Student: The target is a transcriptional regulator from Mesorhizobium.

Target sequence: MSRKRFAHSGQAGGPAKAQDALTKAYLRVFSGQDGEMVLADLTAATGYYRRPSYGEWLAKTKTPNGFELHSALSNARAEVVQHIMGFLTLDEAQLAALEKAARAEGR

Starting minibinder sequence: SVVEEAARKASALFGKFASKLNKRIEEEALGISPEPEFTAKDVLELFEEFAKEFEKLAAEYIEKFQEEEANN

All structures and effects on binding here are computed predictions, plausible but not measured.

How would you describe the impact of the binder mutation Leu21→Pro on binding?

Tutor: Negligible, most likely. Leu21, in the binder's first helix, rests against target Tyr26, while proline only grazes target Leu22 and Tyr26. Binder Asn22 loses its hydrogen bonds to target Tyr26 and His83, and binder Phe17 leaves target Val80, although binder Ile25 gains target Ala21. Proline also tends to disturb helices, so the contacts don't explain this tolerance. The parent sequence, meaning the best design so far, stays as it is.

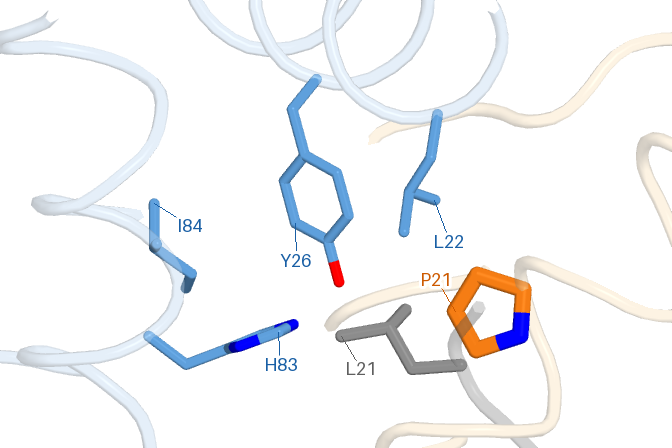
Leu21→Pro, with the old side chain in gray, the new one in orange, and target Leu22, Tyr26, His83 and Ile84 in blue. Each close-up shows one of several predicted models, with close polar atoms joined by dashes; a bond that most other predictions lack is treated as absent in the text.

Student: Rate Glu28→Arg: helps, hurts, or neutral?

Tutor: Hurts, by prediction. Binder Glu28, in the first helix, forms a salt bridge with target Arg28. The new arginine finds no lasting partner, and binder Asn22 loses its hydrogen bond to target His83. Replacing an attractive pair with two positive charges is the probable cause.

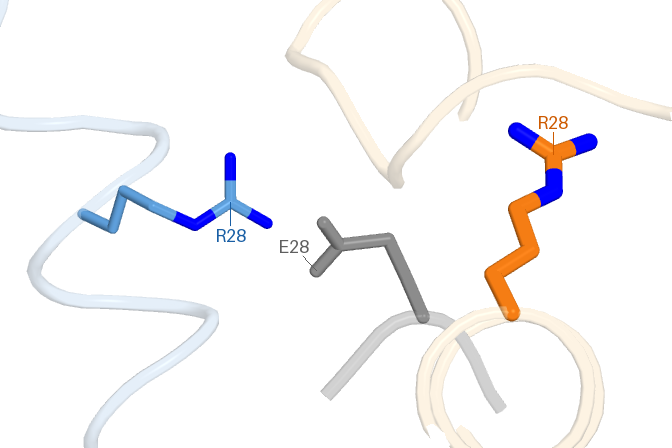
Binder Glu28→Arg beside target Arg28.

Student: Is the Tyr61→Arg mutant worse at binding than the parent sequence?

Tutor: No, they're predicted to be comparable. Tyr61, in the binder's second helix, only brushes target Leu69, and arginine does the same. Its long aliphatic stem may stand in for some of the ring's bulk. With nothing gained, tyrosine stays.

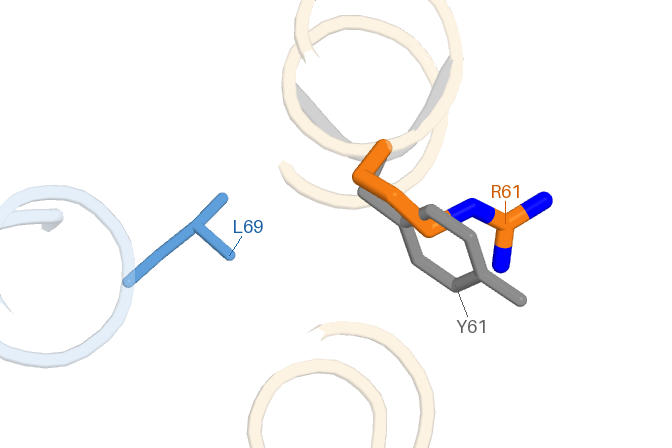
Tyr61→Arg near target Leu69.

Student: Does Val3→Asn leave the binder's affinity intact?

Tutor: No, predicted affinity drops. Val3, at the start of the first helix, sits against target Glu68 and Leu69, whereas asparagine hardly reaches Leu69. Binder Ala58 also loses target Leu73, though binder Ile62 picks up target Trp57. A polar amide is probably a poor substitute for valine's methyl groups next to a leucine.

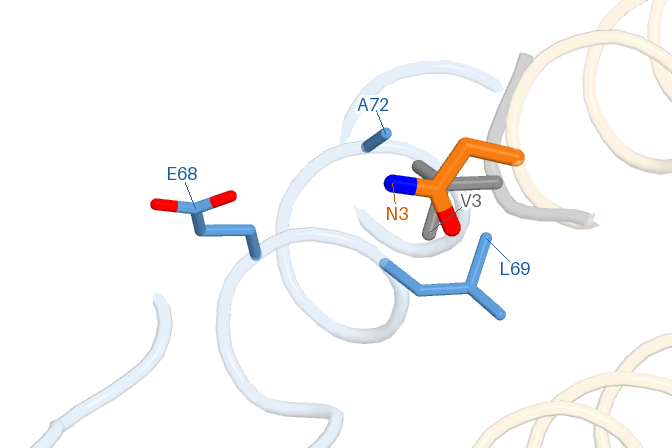
Val3→Asn with target Glu68, Leu69 and Ala72.

Student: Would you keep the Ala10→Tyr mutant or drop it?

Tutor: Drop it; binding is expected to suffer badly. Ala10, in the first helix, lies just within reach of target Ala76. With tyrosine there, the binder can't be placed reliably on the target, so there are no new contacts to interpret. My inference is that the space accommodates a methyl group but not a large ring.

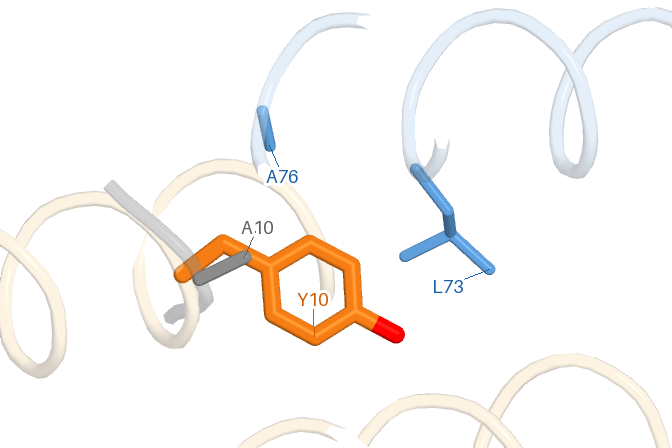
Ala10→Tyr with target Leu73 and Ala76.

Student: How would you describe the impact of Phe65→Gln?

Tutor: Negligible, most likely. Phe65, late in the second helix, lies across target Asn65, Gly66 and Leu69. Glutamine keeps only Leu69, and binder Glu69 loses its hydrogen bond to target Asn65. Meanwhile, binder Tyr61 settles against target Leu69, which may offset those losses. The parent sequence keeps phenylalanine.

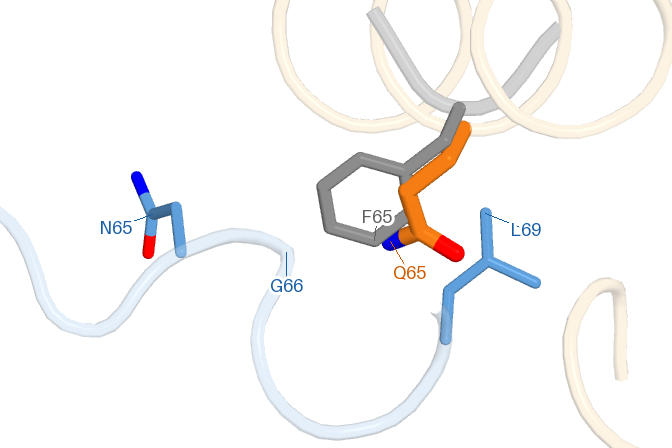
Binder Phe65→Gln with target Asn65, Gly66 and Leu69.

Student: Does Phe17→Tyr help, hurt, or make no difference?

Tutor: It hurts predicted binding. Phe17, in the first helix, presses on target Val80, and the mutant's position on the target is uncertain. Tyrosine adds only a hydroxyl, but burying that group without a hydrogen-bond partner is costly, which could be the trouble on this nonpolar patch.

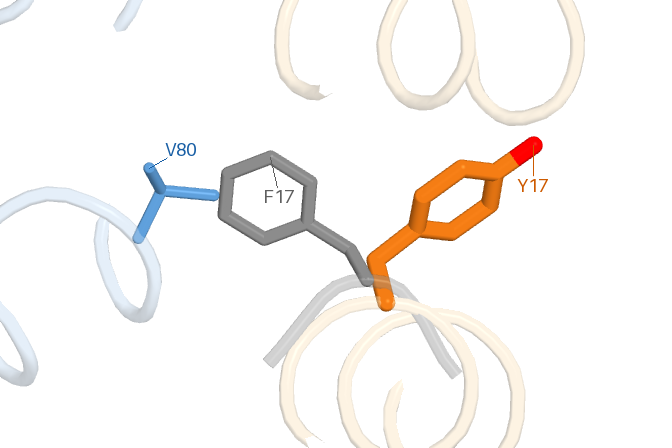
Phe17→Tyr beside target Val80.

Student: Is the Ala18→Tyr mutant worse at binding than the parent sequence?

Tutor: Yes, it's predicted to be worse. Either residue at this first-helix position contacts target His83, but other contacts disappear: binder Phe14 with target His83, binder Asn22 with target Leu22, and binder Phe54 with target Ala76. The larger ring may nudge the binder out of its close fit.

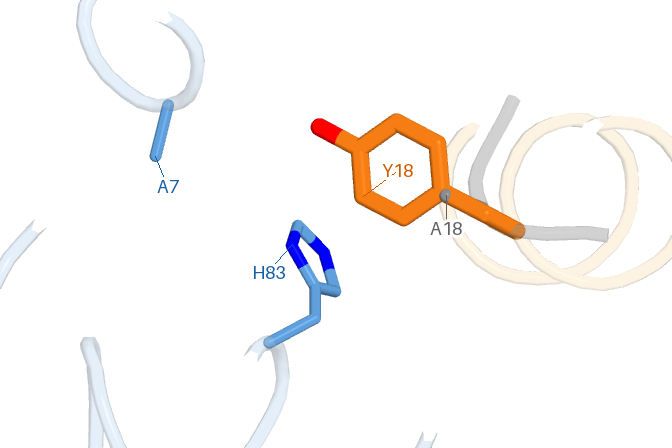
Ala18→Tyr with target Ala7 and His83.

Student: Does Phe54→Arg leave affinity intact?

Tutor: No, computed affinity drops sharply. Phe54, in the middle of the second helix, covers target Leu73, Ala76 and Arg77. With arginine, no dependable arrangement of the complex emerges. The mutation probably both removes hydrophobic packing and brings a positive charge up against target Arg77.

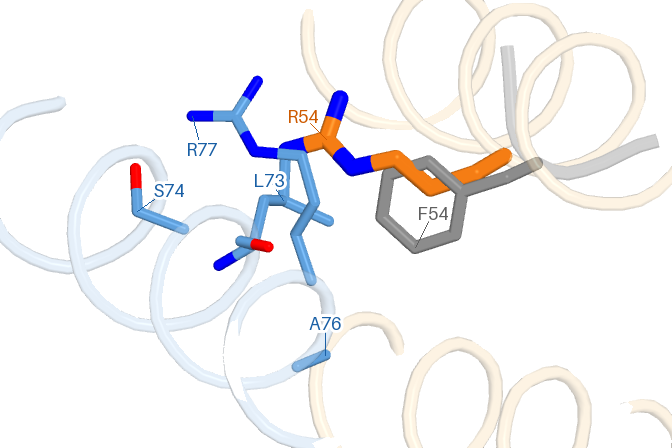
Phe54→Arg with target Leu73, Ser74, Ala76 and Arg77.

Student: Would you keep or drop Glu55→Arg?

Tutor: Drop it; predicted binding suffers greatly. Glu55, in the second helix, makes a salt bridge with target Arg77, and it is unclear how the mutant would sit on the target at all. Repulsion between the arginines is a reasonable explanation, and it could cost more than simply losing the bridge.

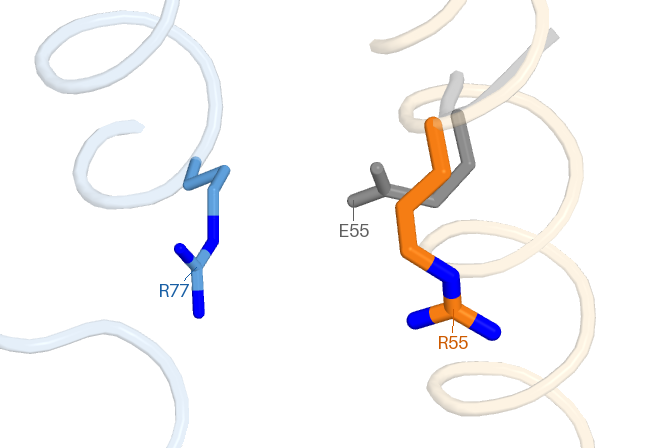
Glu55→Arg beside target Arg77.

Student: What impact does Phe38→Trp have on binding?

Tutor: Very little, most likely. Phe38, in the loop between the binder's helices, has a backbone hydrogen bond to target Arg28. Tryptophan preserves it, presumably because the bond doesn't depend on the ring. Binder Leu44 loses target Val38 and Leu42, and binder Glu69 no longer packs against target Asn65, with no evident penalty. The mutation isn't carried forward.

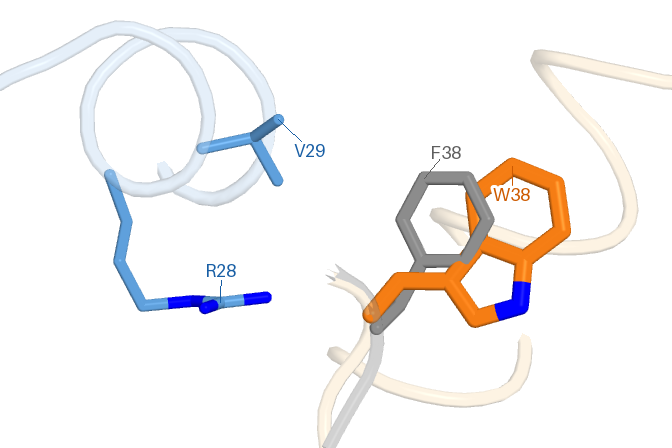
Phe38→Trp with target Arg28 and Val29.

Student: Rate Tyr61→Gly: helps, hurts, or neutral?

Tutor: Hurts, and severely, according to the prediction. Tyr61 makes only glancing contact with target Leu69, yet the glycine mutant has no trustworthy placement. That small contact hardly explains the loss. Since arginine is tolerated here, I suspect the second helix needs a substantial, helix-compatible residue, whereas glycine leaves a gap and loosens the backbone.

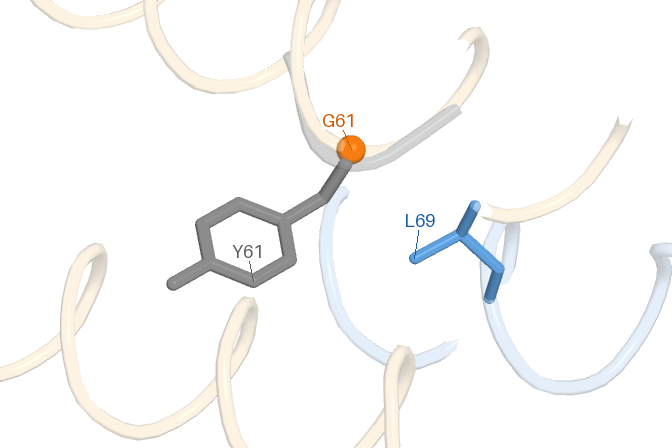
Tyr61→Gly near target Leu69.

Student: Is the Glu26→Leu mutant worse at binding than the parent sequence?

Tutor: No, it's predicted to be far better. Glu26, toward the end of the first helix, only skims target Ala18 and Leu22, while leucine nestles against target Ala21 and Leu22. These nonpolar side chains offer a carboxylate nothing to pair with, so the gain plausibly comes from covering them with a hydrophobic group. This mutant becomes the parent sequence.

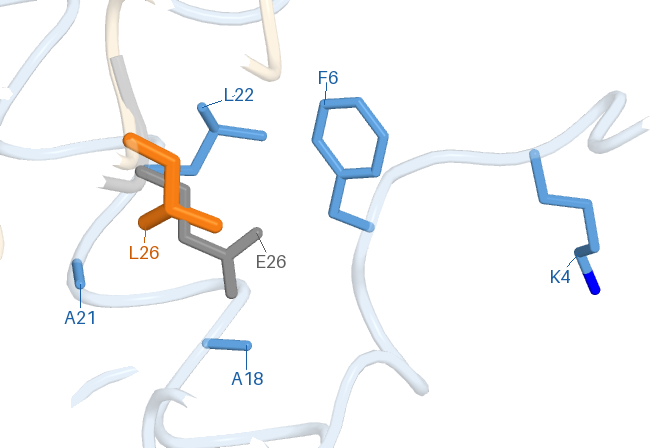
Glu26→Leu with target Lys4, Phe6, Ala18, Ala21 and Leu22.

Student: Does Phe14→Ala leave that parent's affinity intact?

Tutor: No, predicted affinity actually increases. Phe14, in the first helix, lies against target Glu79, Val80 and His83, and alanine only lightly touches target Ala76, Glu79 and Val80. However, binder Ser11 gains a hydrogen bond to target Glu79, binder Ala40 meets target Asp34, and binder Glu37 regains the salt bridge to target Arg28 seen in the starting design. Removing the ring may let the binder seat better overall, so a side chain in close contact isn't necessarily useful. The parent sequence now carries Phe14→Ala/Glu26→Leu.

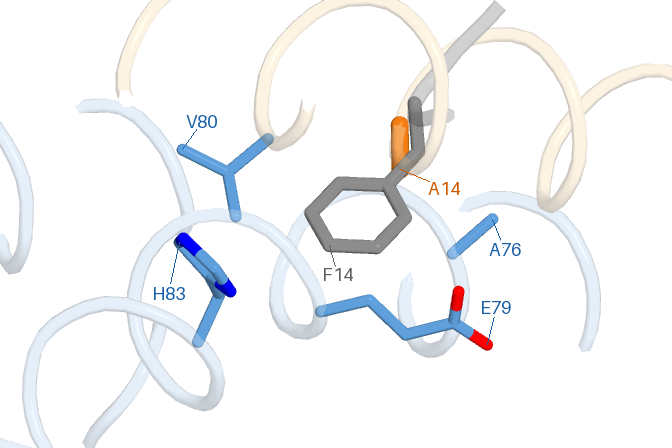
Phe14→Ala with target Ala76, Glu79, Val80 and His83.

Student: Would you keep the Glu63→Lys mutant or drop it?

Tutor: Either way; modelled binding doesn't shift. Neither residue at this second-helix position has a persistent contact with the target, which probably explains why reversing the charge matters so little. Glutamate stays in the parent sequence.

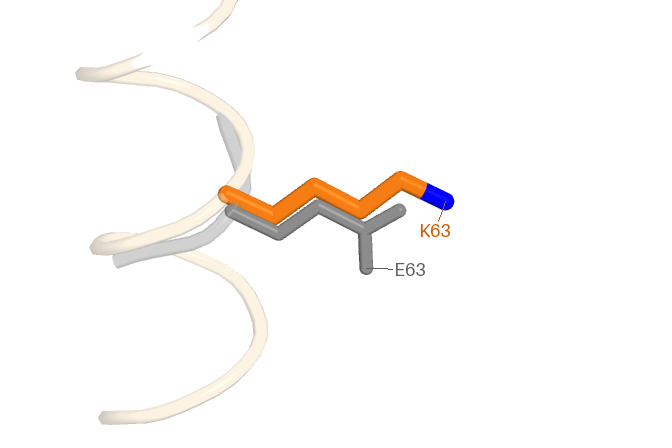
Glu63→Lys, with no target residue close enough to be drawn.

Student: How would you describe the impact of Glu55→Asp?

Tutor: Negligible, most likely. In the current parent sequence, Glu55 no longer holds a steady contact with the target. Aspartate restores the salt bridge to target Arg77, but brings no clear benefit and isn't adopted. Taken with the earlier arginine mutant, this suggests that avoiding a positive charge here matters more than making the bridge.

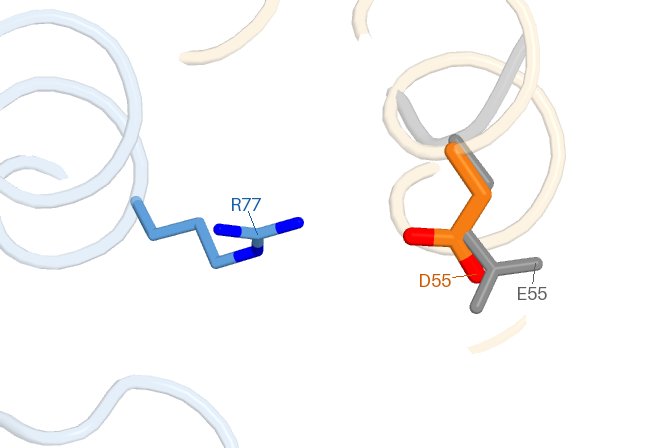
Glu55→Asp beside target Arg77.

Student: Is Ser11→Arg helpful, harmful, or neutral?

Tutor: Neutral, by prediction. Ser11, in the first helix, hydrogen-bonds to target Glu79. Arginine makes a salt bridge instead and lies along target Ala76 and Glu79, while binder Phe50 gains target Arg77. In exchange, binder Glu37 loses its bridge to target Arg28, and binder Phe54 loses target Ala76. The changes seem to cancel, and serine stays.

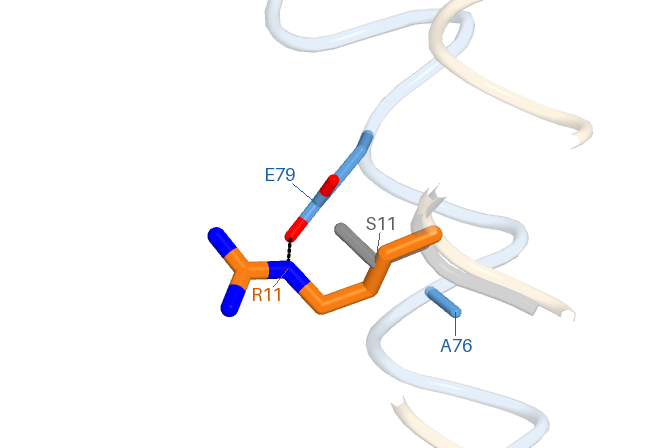
Ser11→Arg with target Ala76 and Glu79.

Student: Does the Phe50→Tyr mutant bind worse than the parent sequence?

Tutor: No, they're expected to be comparable. Phe50, in the second helix, contacts target Val80, and tyrosine reaches target Arg77 as well. Again, binder Glu37 loses target Arg28 and binder Phe54 loses target Ala76. A polar neighbor may make the hydroxyl easier to accommodate here than at binder position 17. The parent sequence is unchanged.

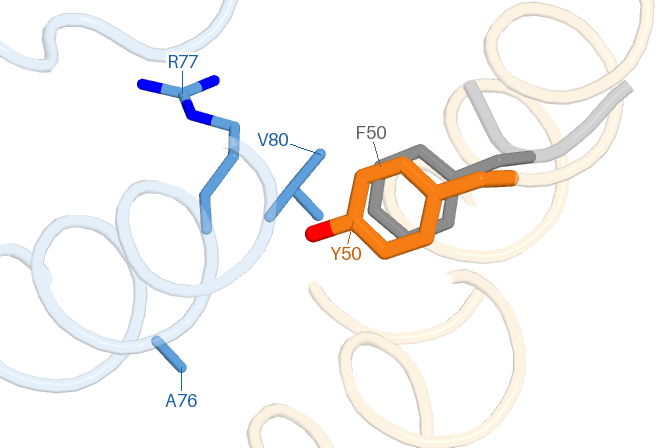
Phe50→Tyr with target Ala76, Arg77 and Val80.

Student: Does Asn22→Ile leave the binder's affinity intact?

Tutor: Yes, predicted affinity is intact. Asn22, in the first helix, touches target Leu22 and hydrogen-bonds to target Tyr26 and His83. Isoleucine gives up those bonds but fits against target Leu22 and His83. Binder Phe50 also gains target Arg77, and binder Ile62 gains target Trp57 and Thr61. Added packing apparently makes up for the hydrogen bonds without surpassing them, so asparagine stays.

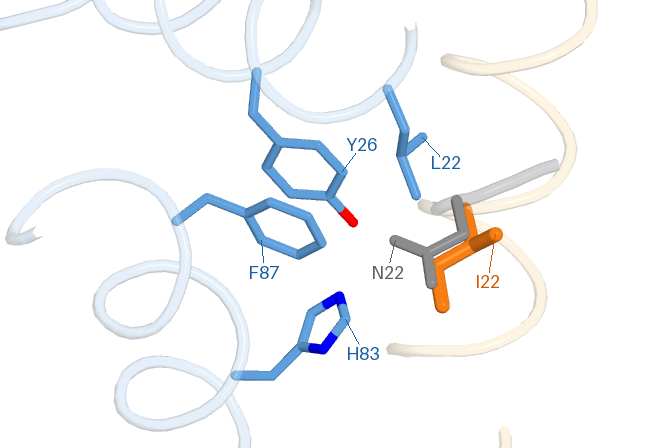
Binder Asn22→Ile with target Leu22, Tyr26, His83 and Phe87.

Student: Which design comes out best overall?

Tutor: The Phe14→Ala/Glu26→Leu mutant. It is predicted to bind far better than the starting design, and its interface is modelled with confidence.

Final sequence: SVVEEAARKASALAGKFASKLNKRILEEALGISPEPEFTAKDVLELFEEFAKEFEKLAAEYIEKFQEEEANN

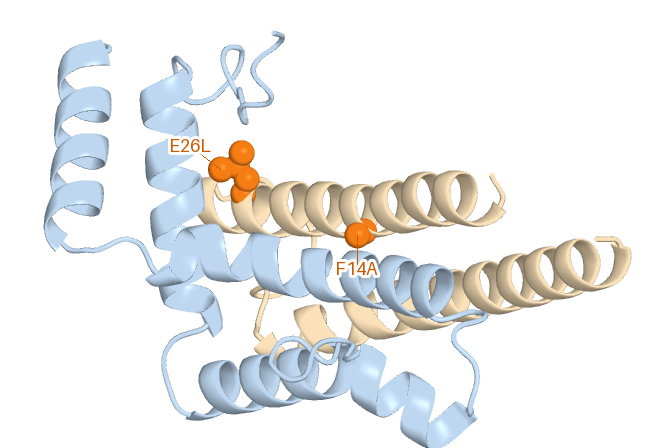
The whole final complex, with the target in pale blue, the binder in pale orange, and the Phe14→Ala/Glu26→Leu side chains as orange spheres.

Student: So what does this target want from a binder?

Tutor: The predictions favor a largely hydrophobic face spread over both helices. On the binder's first helix, Val3 meets target Leu69, Phe17 meets target Val80, and Leu21, Ile25 and Leu26 cover the region around target Leu22 and Tyr26. Leucine in place of glutamate at position 26 gives the largest predicted gain. On the second helix, Phe54 covers target Leu73, Ala76 and Arg77. Binder Phe47 lies against target Leu42, Ala45, Thr46 and Val80, though no mutant tests its importance.

They also favor small side chains at binder positions 10, 14 and 18, where alanine outranks the aromatic residue it is compared with. Acidic residues suit binder positions 28 and 55, near target Arg28 and Arg77. Binder positions 11, 21, 22, 38, 50, 63 and 65 tolerate the substitutions tried, without clear gain.

In the binder, the predictions argue against arginine at 28, 54 or 55, asparagine at 3, tyrosine at 10, 17 or 18, and glycine at 61. They seem to reward the fit of the whole interface more than any added hydrogen bond or salt bridge.